The binder covered a surface of strands and flanking loops on a HIRAN domain-containing protein from a Candidatus Lokiarchaeota archaeon; the target sequence may represent just one domain of that protein. The binder was a helical minibinder of 91 residues. All structures and outcomes described here came from computation, and none was measured in an experiment.

Target sequence: MGSHNKGLLDVNEVYHTQIVGIYYTGNGYYIKGLPKKSQLDLVPEPENKYDDHAVKVMHEGKKLGYIPKGENRRIFKTIRESKVDVMCLLGKYRPSSSGSKYSSSDSFSPERADITIHTYTSKVEWRPVDFVPEDGMAF

Starting binder sequence: DRRMRRVILALFHNPDDPPDDSIGAILRYAAKLSFEEKKRLFFEMGRVIAELKQEIRRLGKRGGKLRKILRDIEEGRRRVREVVREEARRR

In the starting design, helix 1 lay against target strand residues Asp85, Met87, Leu89, His118 and Tyr120. Helix 2 and the loop before it met the target loop from Pro35 to Lys37, while helices 3 and 4 reached the target's C-terminal stretch, including Trp126, Phe131 and Met137. Each design added binder mutations to the running best, initially the starting design, and was compared with it.

## Design 1: R6Y, L11V, I73M

Together, R6Y, L11V and I73M were predicted to weaken binding greatly, and were discarded. Binder Arg6 had formed a salt bridge with target Asp85 and rested on Tyr120. Binder Leu11 had touched target Lys37 and Leu89, with a backbone hydrogen bond to Lys37, while binder Ile73 had no stable contact. The variant could not be placed reliably, and no single mutation could be blamed.

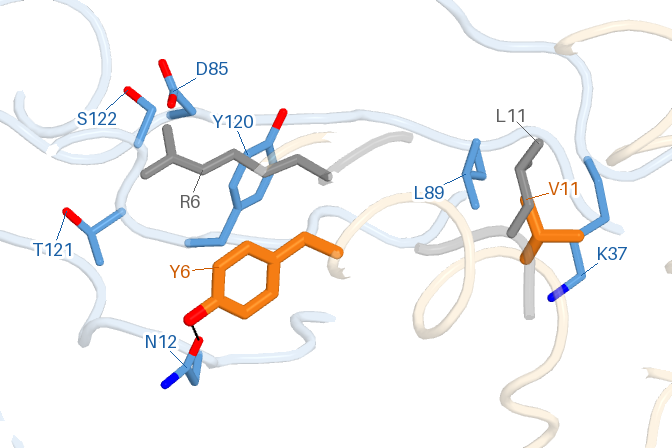
R6Y and L11V near target Lys37, Asp85, Leu89 and Tyr120, with old side chains in gray, new ones in orange and target residues in blue. Throughout, dashed lines are the polar contacts of just the one model drawn; the text follows the consensus of the predictions, so the two can differ.

## Design 2: R6Y, F42Y, G46A

With R6Y, F42Y and G46A, computed binding went down, so the starting design was retained. Binder Tyr6 still met target Tyr120 but, being uncharged, lost the Asp85 salt bridge. In a shifted pose, binder residue 42 moved from target Met137 to Phe139, and binder Ala46 reached target Phe131. The binder's loop gained polar contacts with target Lys36 and Lys37, but helix 1 lost its hydrogen bond to Lys37 and its contact with Trp126. The losses apparently outweighed the gains.

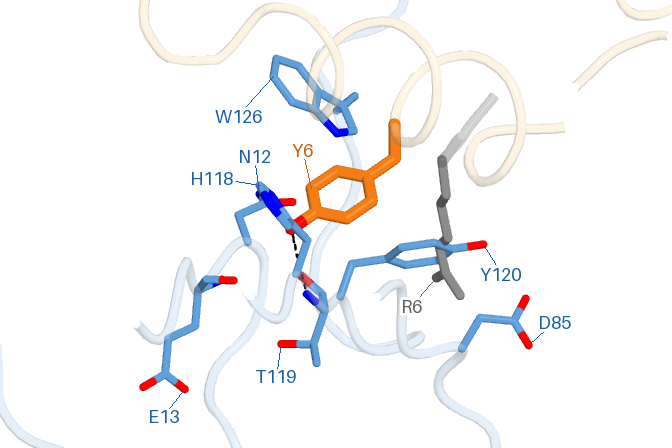
R6Y beside target Asp85, His118 and Tyr120.

## Design 3: E74R

E74R was predicted to bind far worse and was dropped. Binder Glu74, in helix 4, had no lasting contact with the target, yet reversing its charge left the binding mode uncertain. The contacts did not explain this.

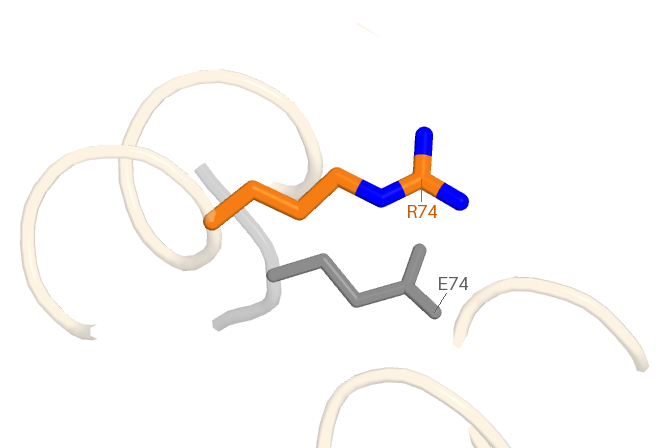
E74R, with no target residue near enough to be drawn.

## Design 4: V48P

V48P sharply reduced predicted binding and was not kept. Binder Val48 had not consistently touched the target, and no dependable complex emerged with proline. Proline lacks the backbone NH needed for helical hydrogen bonding, so it may have distorted helix 3.

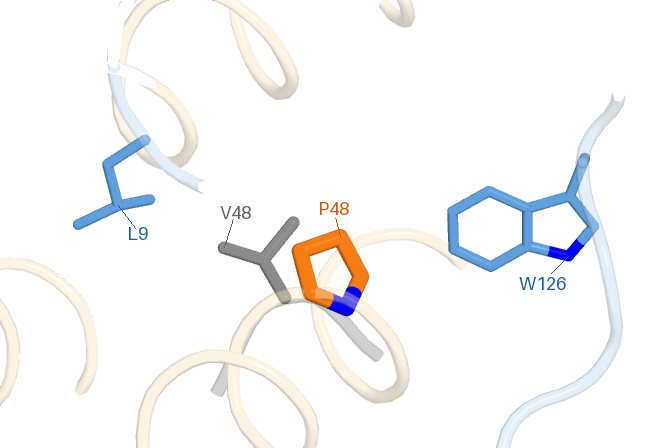
V48P near target Leu9 and Trp126, with the variant overlaid on the earlier pose.

## Design 5: G46A

G46A alone was expected to give a much weaker binder and was rejected. Binder Gly46, in helix 3, had no regular target contact, and the alanine variant found no settled position. Crowding by the added methyl group was a doubtful explanation, since Ala46 had been accommodated against target Phe131 in design 2.

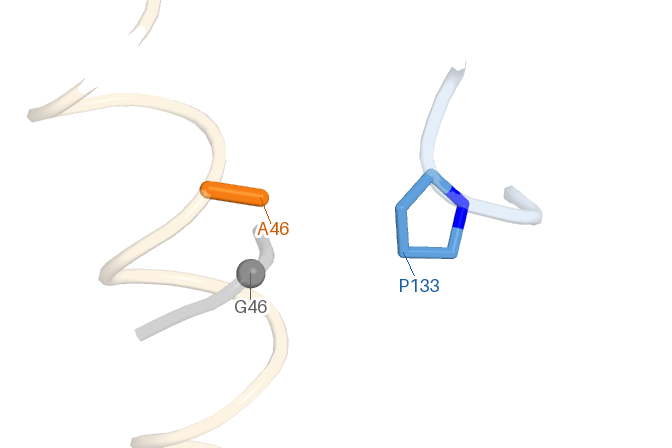
G46A near target Pro133.

## Design 6: L66F

Computed binding fell steeply with L66F, which was set aside. Binder Leu66, in helix 4, had made no persistent target contact, and the variant's placement was unreliable. The larger ring may have disturbed the binder's own packing, but the interface offered no explanation.

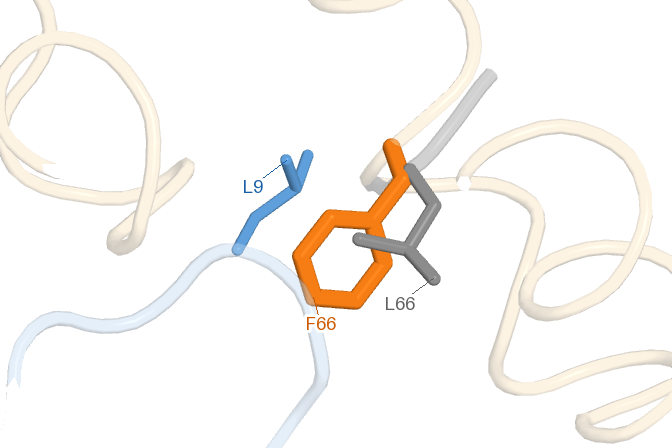
L66F near target Leu9, with the variant overlaid on the earlier pose.

## Design 7: Y29N

Y29N was predicted to weaken binding severely and was not adopted. Binder Tyr29, in helix 2, had only grazed target Gln39, yet no trustworthy complex was obtained with asparagine. So slight a contact hardly accounted for the result; asparagine's smaller size and poor helix propensity may have mattered more.

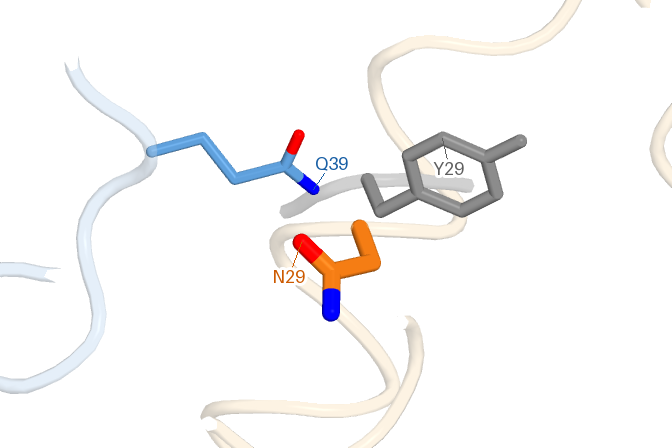
Y29N near target Gln39, with the variant overlaid on the earlier pose.

## Design 8: R47Q, L52A, E55R

The combination of R47Q, L52A and E55R was predicted to bind much worse, leaving the starting design as the running best. Binder Arg47 had lain against target Trp126 and Phe131, aromatic partners that suit arginine's long chain and flat, charged tip. Binder Leu52 and Glu55 had no stable partners on the target. The variant had no well-defined pose, and the three effects could not be separated.

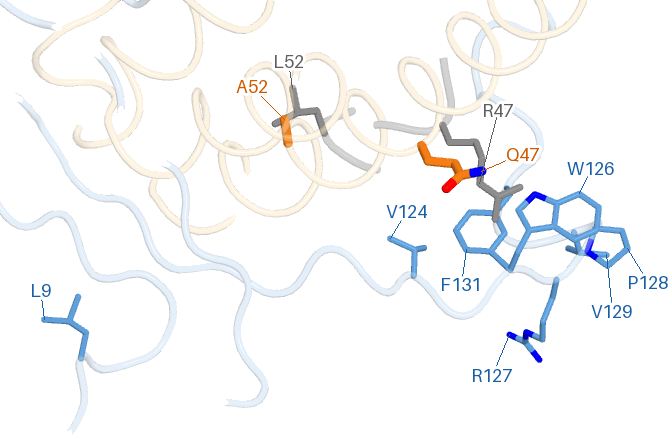
R47Q and L52A near target Leu9, Trp126 and Phe131.

## Design 9: R6F, V7I, K32R

Predicted binding was improved by R6F, V7I and K32R, and this design became the running best. Binder residue 6 gave up its salt bridge, but as phenylalanine it nestled among target Asn12, Asp85, Val86, Met87, His118, Thr119 and Tyr120. Binder Ile7 kept valine's contact with target Met87. Binder Arg32 lacked lysine's salt bridge to target Glu60 and only brushed Gln39.

The pose shifted, bringing binder Arg2 onto target Tyr120 and binder Leu9 onto target Leu8. Burial of the phenyl ring against the strands was a plausible source of the gain, although R6F was not tested alone.

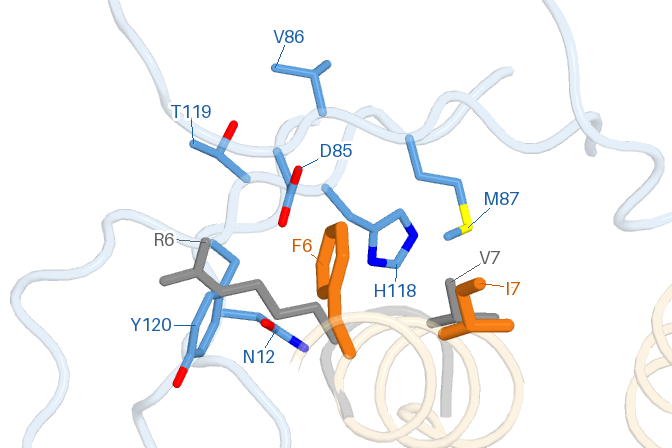
R6F and V7I against target Asp85, Val86, Met87, His118 and Tyr120.

## Design 10: L11F, H13S, F42L

L11F, H13S and F42L made for a far weaker predicted binder and were discarded. All three replaced interface residues: binder Leu11 had touched target Leu89 and hydrogen-bonded to Lys37, binder His13 had met target Val14 and His118, and binder Phe42 had met target Phe139. Added bulk at position 11 or the loss of either ring could have contributed, but the complex was too uncertain to tell.

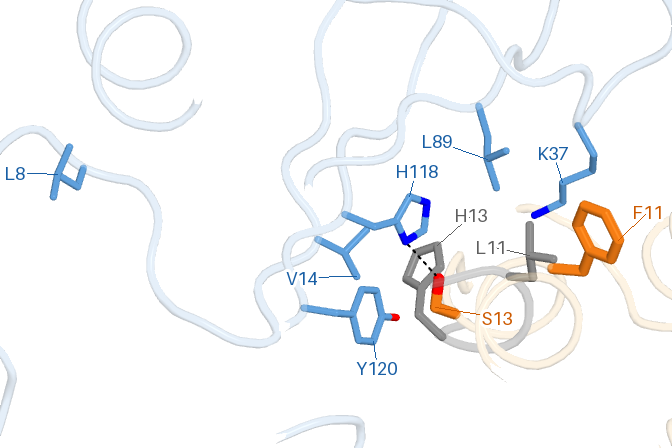
L11F and H13S near target Val14, Lys37, Leu89 and His118.

## Design 11: E51R

With E51R, computed binding went down sharply, and design 9 remained the running best. Binder Glu51 had touched target Trp126 and Val129. Arginine kept only the Trp126 contact and put a positive charge close to target Arg127, so repulsion probably contributed. As the pose shifted, helix 1 lost contacts with target Leu8, Met87 and Lys37, which new bonds to Lys36 apparently did not offset.

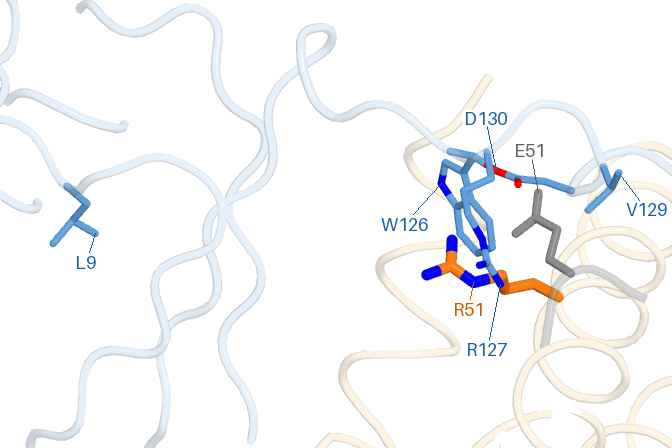
E51R near target Trp126, Arg127 and Val129.

## Design 12: I7T

I7T was predicted to strengthen binding and was carried forward. Binder Ile7 had pressed against target Met87, whereas the smaller, polar threonine only skimmed Met87 and Gln39. In the shifted pose, binder Arg2 gained hydrogen bonds to the backbone of target Tyr120 and Thr121, while binder Ala10 lost target Met87 and binder Arg85 lost a hydrogen bond to target Phe139. The benefit may have come from helix 1 settling differently, since residue 7 itself made less contact.

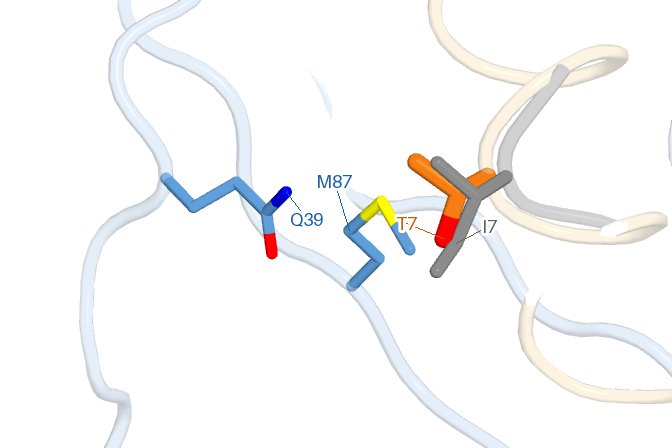
I7T beside target Gln39 and Met87.

## Design 13: A10F, L11W, R28E

Predicted binding was greatly reduced by A10F, L11W and R28E, and none was retained. Binder Ala10 had sat against target His118, and binder Leu11 against target Lys37 and Leu89, where large rings may not have fitted. Binder Arg28 had touched target Pro35 and donated a hydrogen bond to the Lys36 backbone, which a glutamate side chain cannot do. No credible pose remained to distinguish these possibilities.

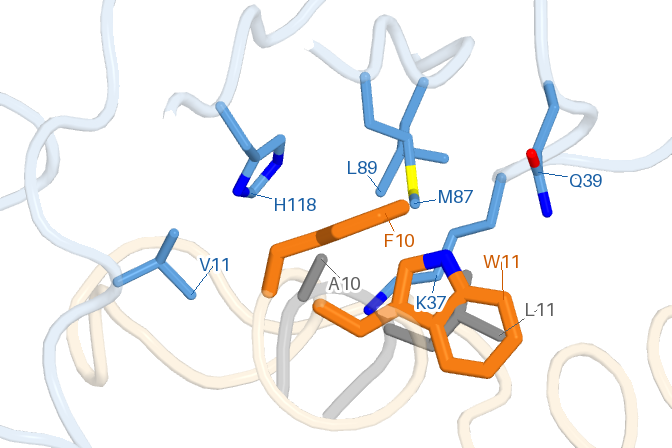
A10F and L11W near target Lys37, Met87, Leu89 and His118, with the variant overlaid on the earlier pose.

## Design 14: R3W, H13R, E51I

R3W, H13R and E51I were expected to yield a much weaker binder, so design 12 stayed the running best. Binder Arg3 had lightly touched target Asp85, Val86 and Met87, binder His13 had rested on target Val14 and His118, and binder Glu51 on target Val129. The variant could not be positioned with any certainty. As in design 10, His13 was replaced along with other residues, leaving its own importance unresolved.

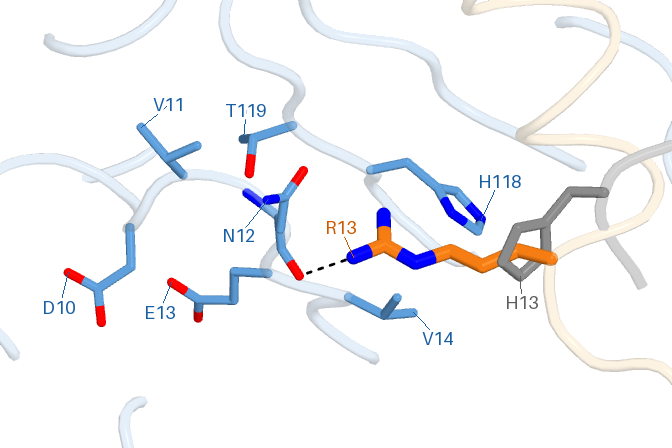
H13R near target Val14 and His118.

## Design 15: F6Y

F6Y, which added only a hydroxyl group, was predicted to bind far worse and was rejected. Binder Tyr6 kept target Asp85 and Tyr120 but lost phenylalanine's contacts with Val86, Met87, His118 and Thr119. The pose moved, and binder Arg2 lost its hydrogen bonds to the backbone of target Tyr120 and Thr121. The site probably could not bury the hydroxyl, consistent with tyrosine's limited contact in design 2.

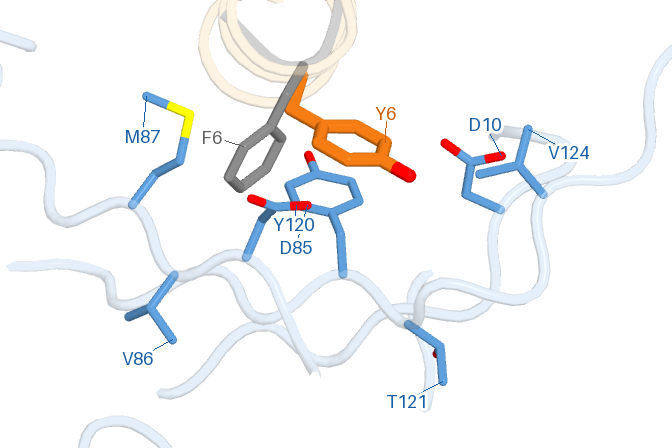
F6Y beside target Asp85, Val86, Met87 and Tyr120.

## Design 16: E55R

Computed binding went up with E55R, giving a new running best. Binder residue 55, in helix 3, only glanced off target Leu9 both before and after. Elsewhere, binder Leu9 gained hydrophobic contacts with target Leu9 and Val11, while binder Arg2 lost its bond to target Thr121 and binder Glu51 left target Val129. The gain therefore seemed indirect. The same mutation had been part of design 8, with different companions and an earlier parent.

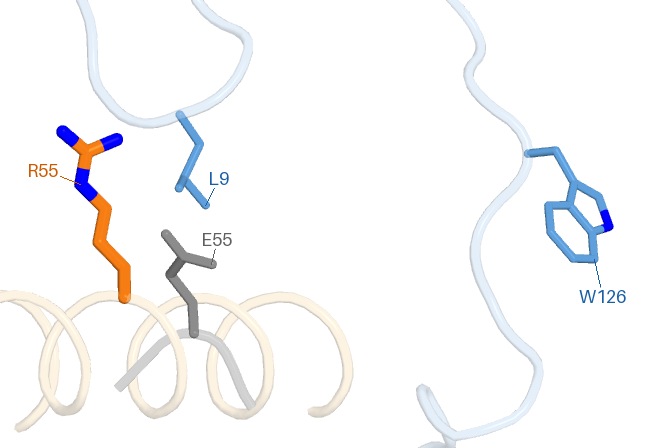
E55R near target Leu9 and Trp126.

## Design 17: R2K, L9K, F43M

R2K, L9K and F43M were predicted to weaken binding greatly and were dropped. Binder Arg2 had formed a salt bridge with target Asp85 and touched Tyr120 and Ser122; lysine merely brushed Ser122. Binder Leu9 had fitted against target Leu8, Leu9 and Val11, a hydrophobic patch ill-suited to a charge, and its replacement only grazed Trp126. Binder residue 43 moved from target Phe139 to Pro133. The shifted pose also broke the salt bridge from binder Arg5 to target Asp10. Any of these losses could have contributed.

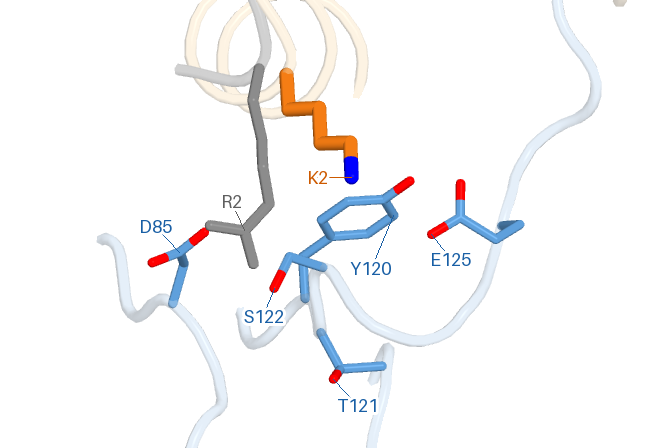
R2K near target Asp85, Tyr120 and Ser122.

## Design 18: E51Y

E51Y reduced predicted binding and was not kept. In the running best, binder Glu51 formed a salt bridge with target Arg127, which tyrosine exchanged for contacts with target Leu9 and Trp126. Binder Arg3 and Arg55 gained salt bridges to target Asp85 and Asp10, respectively, but binder Arg5, Phe6 and Leu11 each lost contact area. Taken with E51R, this suggested that a negative charge suited the position near target Arg127.

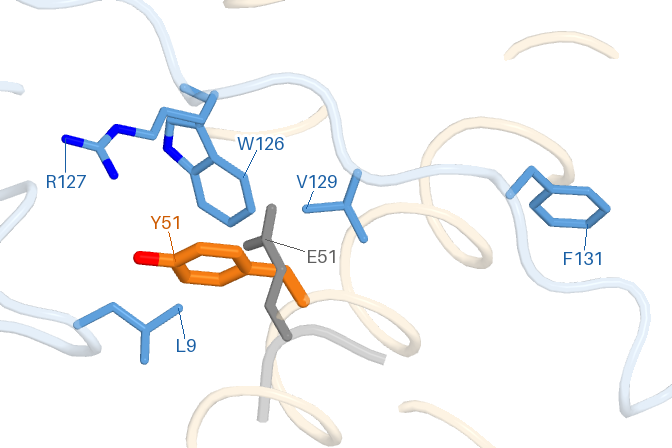
E51Y near target Leu9, Trp126 and Arg127.

## Final design and preferences of the target

Design 16 was the best overall, differing from the start by R6F, V7T, K32R and E55R. It had a confidently modelled interface and was expected to be a far stronger binder than the starting design.

Final binder sequence: DRRMRFTILALFHNPDDPPDDSIGAILRYAARLSFEEKKRLFFEMGRVIAELKQRIRRLGKRGGKLRKILRDIEEGRRRVREVVREEARRR

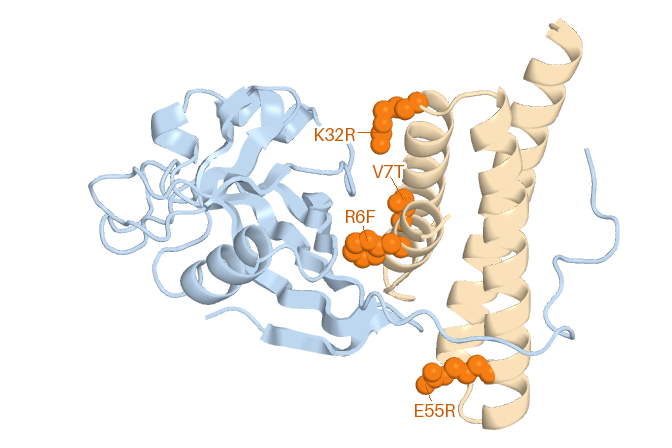
The final complex, with the target in pale blue, the binder in pale orange and side chains that differ from the start as orange spheres.

The predictions favored a binder whose first helix seated Phe6 on the target strands around Val86, Met87, His118 and Tyr120, with a small threonine preferred to isoleucine at position 7. Binder Leu9 and Leu52 covered the hydrophobic patch at target Leu8 and Leu9. Binder Ala10, Leu11 and His13 filled out the strand interface, although they were only ever changed in combination with other mutations.

Around this center, the favored design matched charges, pairing binder Arg2 with target Asp85, Arg5 with Asp10, Asp17 with Lys37, Glu51 with Arg127 and Arg77 with Glu134. Binder Arg28 hydrogen-bonded to the target Lys36 backbone, and binder Phe42 and Phe43 laid their rings against target Phe139. Arginine was preferred to glutamate at binder position 55, despite little direct contact.

The predictions disfavored tyrosine at binder position 6, arginine or tyrosine at 51, and combinations that enlarged residues 10 and 11 or put a charge at 9. They also argued against proline within helix 3, and against treating Tyr29, Gly46, Leu66 or Glu74 as free to vary simply because they made little or no contact in the starting design.